# Minibinder design against the chemotaxis methyltransferase CheR

The target is the chemotaxis protein methyltransferase CheR from Burkholderiales, possibly a single domain of it.

Target sequence: MSVLVVDDNRDSAESLALLLSMGGYSVRVAYDGREGLEAASELRPTVMLLDIGLPQLSGYEVARELGRRGDRPPLLIAMTAFCSETDKREAQRAGFHHHLAKPVDLAALQNLLKTVTPVGMPPAADGGSQRTGGSPLIAY

Starting binder sequence: MSYRERKRLELVELFRIAASENQVFADAALKLAKRNGSKEDFKQLYKAYRVLMGQDFDAIEKVIKQL

All structures and effects on binding described here are computed predictions, and none has been measured.

Mutant 1. With Q44→K + A48→V in the binder's second helix, predicted affinity decreases relative to the starting design, which is the first baseline. There, Q44 only grazes target L18, while A48 rests against target S15. The mutant cannot be placed reliably on the target, so its new contacts are unknown. A branched valine may be too bulky for the space beside S15, but the lysine could also be responsible.

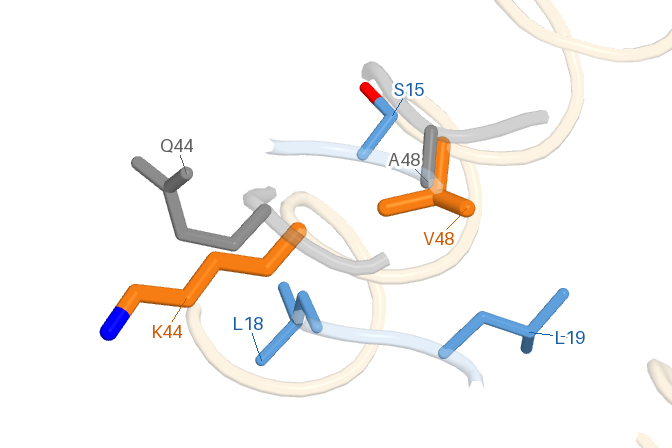
Close-up of Q44→K + A48→V near target S15, L18 and L19, with old side chains in gray, new ones in orange and target residues in blue. Here and below, any dashes link polar atoms that lie close in one sampled model; the text follows the consensus of the predictions, so the two can differ.

Mutant 2. L52→F leaves predicted affinity about the same. Binder L52, in the second helix, lies against target S15, L16, L19 and L106, and phenylalanine reaches the same residues. Nearby, binder A48 picks up target L19 while binder V51 loses target S15. This largely hydrophobic patch seems to have room for an aromatic ring without rewarding it in this design. The baseline keeps its leucine.

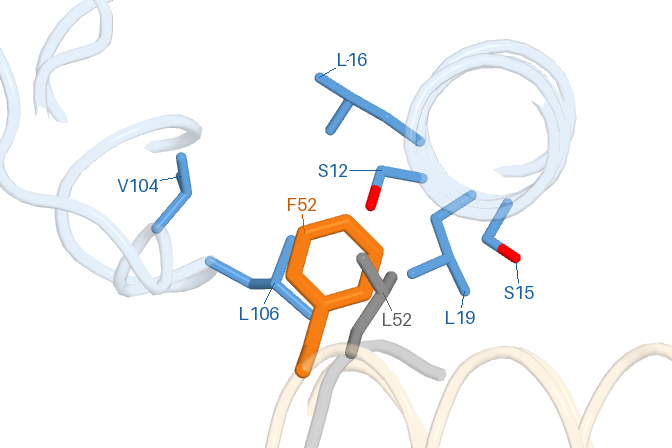
Close-up of L52→F with target S12, S15, L16, L19, V104 and L106.

Mutant 3. F25→A + A28→L, both in the first helix, is expected to give a weaker binder. In the baseline, F25 covers target L19 and L106, and A28 sits against target M22. No dependable binding arrangement emerges for the mutant. Removing the ring probably uncovers the target leucines, and a leucine one turn along may crowd M22 instead of filling the gap, though the two effects cannot be separated.

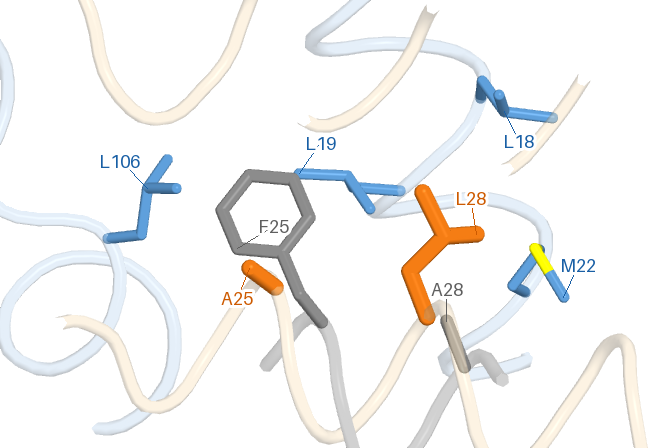
Close-up of F25→A + A28→L, laid onto the earlier design's pose, with target L18, L19, M22 and L106.

Mutant 4. L52→V on its own comes out behind in the prediction. The leucine spans target S15, L16, L19 and L106, and with valine the position of the binder becomes uncertain. Valine is hydrophobic too, but shorter. A likely reading is that the starting interface has too little support elsewhere to tolerate that loss of reach.

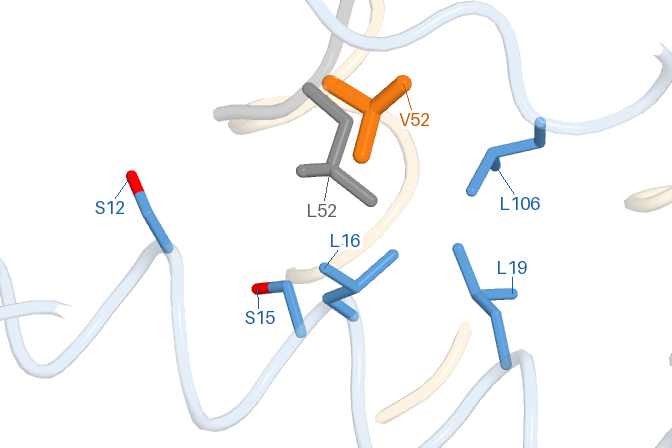
Close-up of L52→V with target S12, S15, L16, L19 and L106.

Mutant 5. For V24→D + L52→V, the predicted effect is negative. Binder V24, in the first helix, normally touches target L19, L106 and Q110, and again the mutant has no well-defined placement. A carboxylate among leucines would give up water and get little in return. However, L52→V already has this outcome alone, so the cost of the aspartate is unknown.

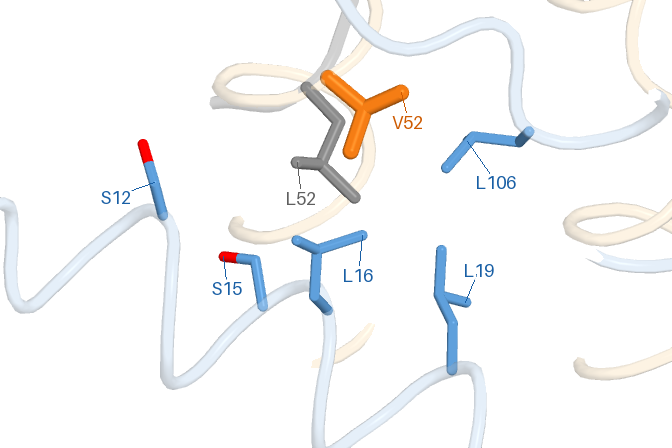
Close-up of L52→V from this mutant, laid onto the earlier design's pose, with target S12, S15, L16, L19 and L106.

Mutant 6. With N22→A + L52→V, predicted affinity increases sharply. Binder N22, in the first helix, lies against target A107, whereas the alanine makes no lasting contact. V52 keeps only target L106, which binder F25 loses. Meanwhile the first helix engages a target loop: binder L14 meets P103, binder I17 meets D105, and binder E21 hydrogen-bonds to the backbone of L106, just past the loop.

Since L52→V alone is unfavorable in mutant 4, the gain points to N22→A, at least in this pairing. Alanine favors helices and takes up little room, so it may let the first helix settle against the loop. Both changes enter the baseline.

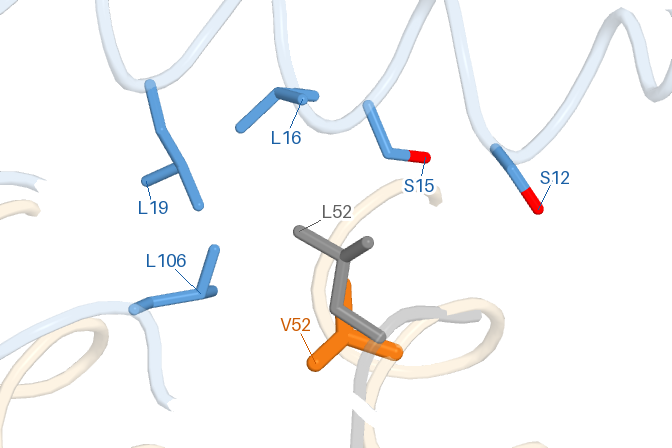
Close-up of L52→V from this mutant with target S12, S15, L16, L19 and L106.

Mutant 7. A28→E + V52→F falls far behind the new baseline in the prediction. Binder A28 touches target M22 and binder V52 touches target L106 beforehand, but the mutant yields no trustworthy complex. Phenylalanine at 52 is tolerated in mutant 2, which makes the glutamate the likelier cause. It would put a larger, charged side chain against a hydrophobic methionine.

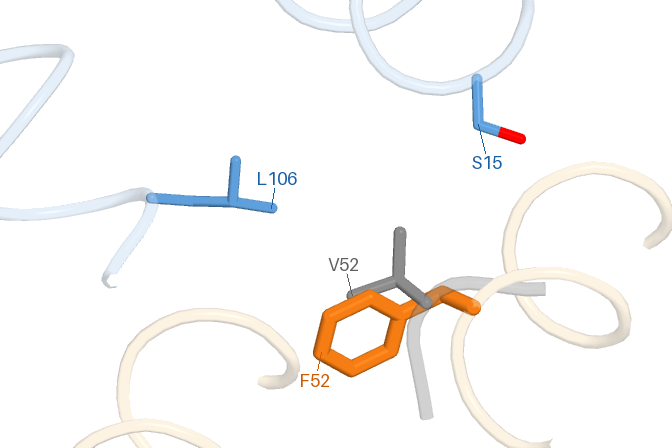
Close-up of V52→F from this mutant, laid onto the earlier design's pose, with target S15 and L106.

Mutant 8. E21→K + Q55→P is expected to hurt badly. In the baseline, binder E21 leans on target L106 and bonds to its backbone, while Q55 in the second helix hydrogen-bonds to target S12. The mutant's placement is unresolved. A lysine side chain cannot accept a hydrogen bond, and proline both lacks the glutamine's amide and tends to break helices, so either change could account for the loss.

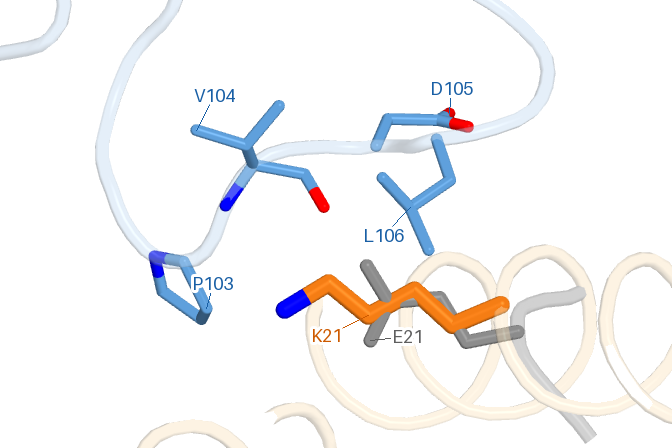
Close-up of E21→K from this mutant with target P103, V104, D105 and L106.

Mutant 9. V52→F + I64→A is expected to be a stronger binder. Where the valine reaches only target L106, phenylalanine extends to target S15 and L16 as well, although binder E21 loses its hydrogen bond to the L106 backbone. Position 64, late in the second helix, has no persistent target contact as either residue. Fuller coverage by the ring is a plausible explanation, but an indirect effect of I64→A cannot be excluded. The pair is carried forward as the baseline.

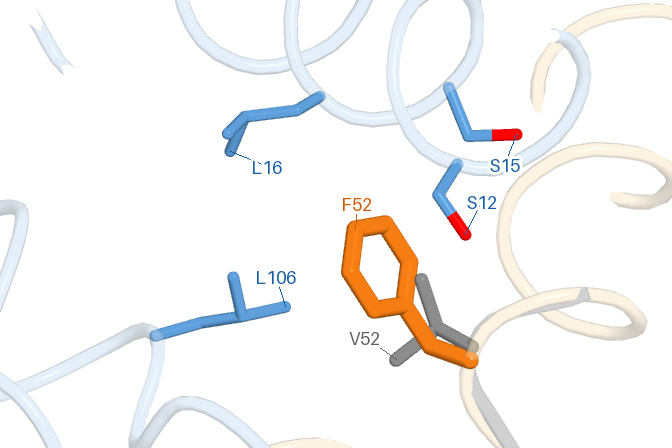
Close-up of V52→F from this mutant with target S12, S15, L16 and L106.

Mutant 10. Predicted affinity decreases steeply with V24→N + A28→E. Binder V24 now nestles among target L19, L106, A107 and Q110, and binder A28 still meets target M22. After the changes, no convincing bound structure is found. Both put polar groups on a mostly hydrophobic surface. This is the second large loss involving E28, which adds to the suspicion without isolating it.

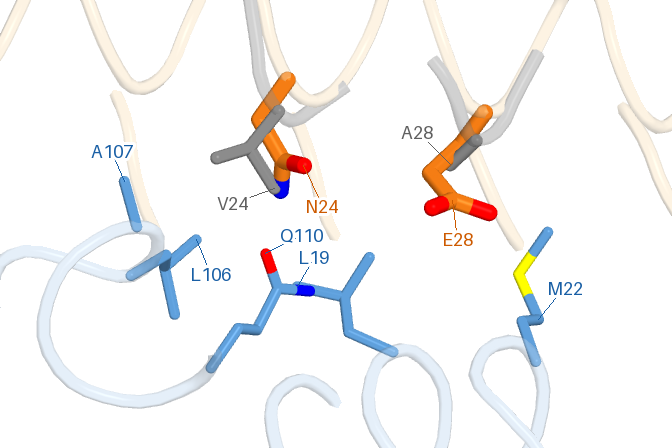
Close-up of V24→N + A28→E with target L19, M22, L106, A107 and Q110.

Mutant 11. The single change L45→Y has a strongly negative predicted effect. Binder L45, in the second helix, sits against target M22. Tyrosine merely brushes target L18 and M22, and binder A28 loses its own contact with M22. The larger ring, with its polar hydroxyl, apparently fits poorly here and disturbs the packing around the methionine.

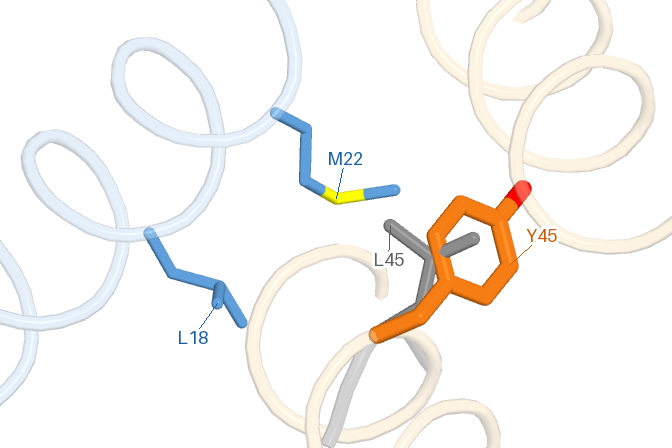
Close-up of L45→Y with target L18 and M22.

Mutant 12. R35→W + V51→N is expected to be a much weaker binder. In the first helix, tryptophan turns the arginine's glancing contact with target M22 into a fuller one. In the second, V51 touches target D11 and S15, but asparagine retains only D11. The added contact does not save the pair. The loss might come from the poorer fit at S15, from asparagine's low helix preference or from the tryptophan itself.

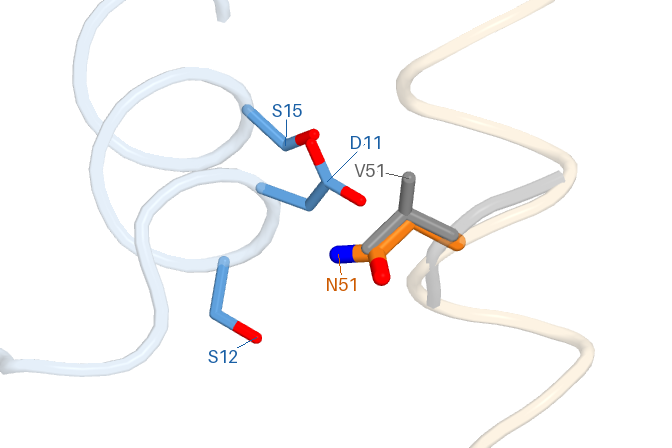
Close-up of V51→N from this mutant with target D11, S12 and S15.

Mutant 13. With L14→F + Q55→A, the design comes out far behind in the prediction. Binder position 14 stays against target P103 as either leucine or phenylalanine, while alanine at 55 gives up the hydrogen bond to target S12 and no longer holds any contact. That bond is the visible loss, and mutant 8 also replaces Q55. An awkward fit of the ring at P103 remains possible.

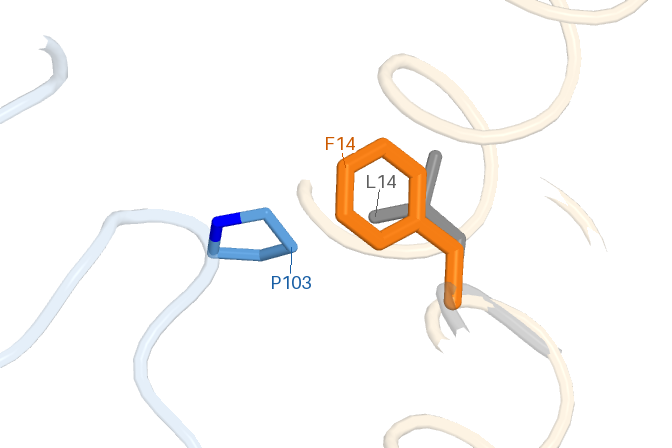
Close-up of L14→F from this mutant with target P103.

Mutant 14. R35→M + F52→V is expected to hurt. Methionine drops the binder arginine's light touch on target M22, and valine withdraws from target S15 and L16, keeping only L106. Binder E21 regains its hydrogen bond to the target L106 backbone, but this does not compensate. The result mirrors mutant 9 and is consistent with a preference for the larger residue at 52, though R35→M may contribute.

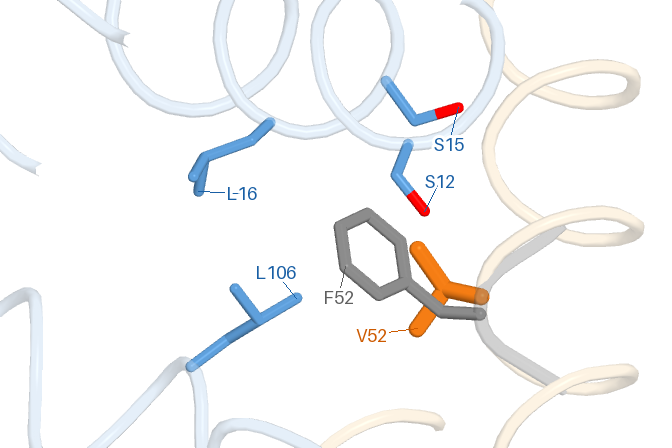
Close-up of F52→V from this mutant with target S12, S15, L16 and L106.

Mutant 15. E21→N brings a large increase in predicted affinity. The baseline's glutamate lies against target L106 without a hydrogen bond. Asparagine keeps that contact and also bonds to the backbone of target V104 and L106. Its short amide can both donate and accept, which probably suits the exposed backbone at the end of the loop. Removing a negative charge near target D105 may help as well. N21 joins the baseline.

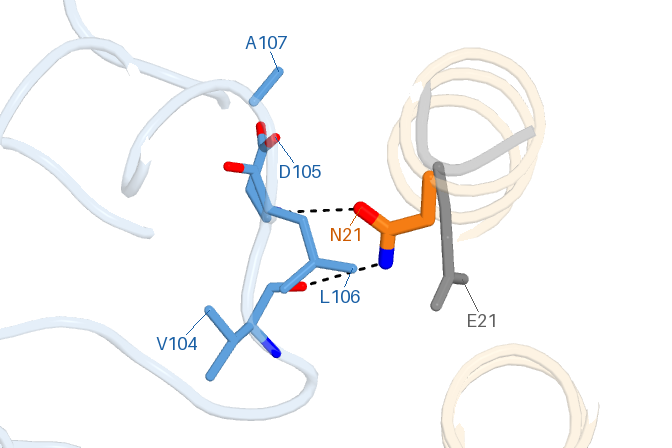
Close-up of E21→N with target V104, D105, L106 and A107.

Mutant 16. For F25→Y + V51→E, predicted affinity decreases. Tyrosine touches target L19 and L106 just as binder F25 does. Glutamate keeps the valine's contacts with target D11 and S15 and adds S12, but it brings a negative charge close to that of D11. Repulsion is the most evident explanation, although the tyrosine hydroxyl could also carry a cost beside the leucines. The baseline stands.

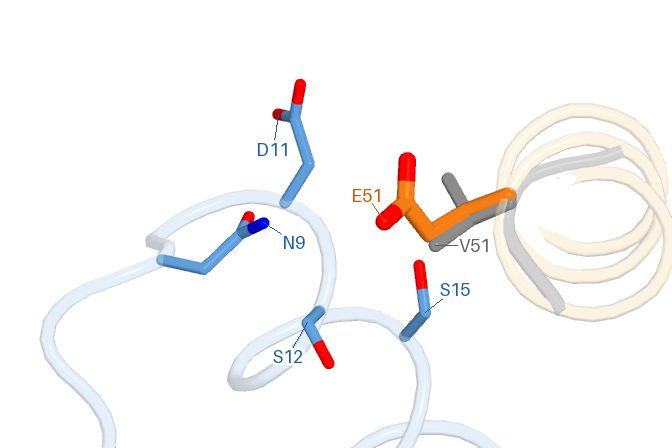
Close-up of V51→E from this mutant with target N9, D11, S12 and S15.

The best design overall is mutant 15, which differs from the start by E21→N + N22→A + L52→F + I64→A. It is predicted to be a much stronger binder than the starting design, with a confidently modelled interface.

Final binder sequence: MSYRERKRLELVELFRIAASNAQVFADAALKLAKRNGSKEDFKQLYKAYRVFMGQDFDAIEKVAKQL

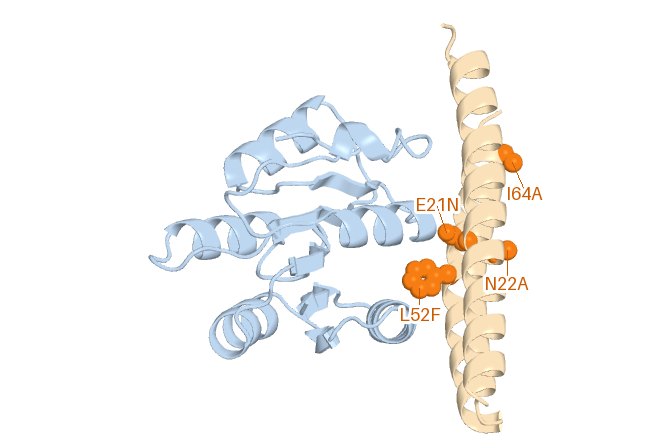
The whole final complex, with the target in pale blue, the binder in pale orange and the side chains that differ from the start as orange spheres.

On this target, the predictions favor a hydrophobic center covering L16, L19 and L106. The binder supplies it with V24, F25 and F52. Phenylalanine at 52 matches leucine in the starting design, and the later comparisons favor it over valine, always alongside a second change. Small residues sit at the close approaches, with binder A28 at target M22 and binder A48 at target S15. Binder L32 also covers M22, and leucine is clearly preferred to tyrosine at 45.

The predictions also favor engaging the target's P103–D105 loop. The best-supported choices are asparagine at binder 21, which bonds to the backbone of target V104 and L106, and alanine at binder 22, which seems to act indirectly. In the final model, binder L14 and A59 touch target P103, binder I17 lies against target D105, and binder R16 forms a salt bridge with D105. At the edges, binder Q55 hydrogen-bonds to target S12, and binder K31 and R35 bond to the backbone of target M22.

The predictions disfavor designs with polar or charged residues at binder 24 and 28, added bulk at 28 or 48, loss of the ring at 25, or loss of the glutamine at 55. They also favor keeping valine at 51 over asparagine or an acid facing target D11. These cautions all come from paired changes, so they are less certain than the results at positions 21 and 45.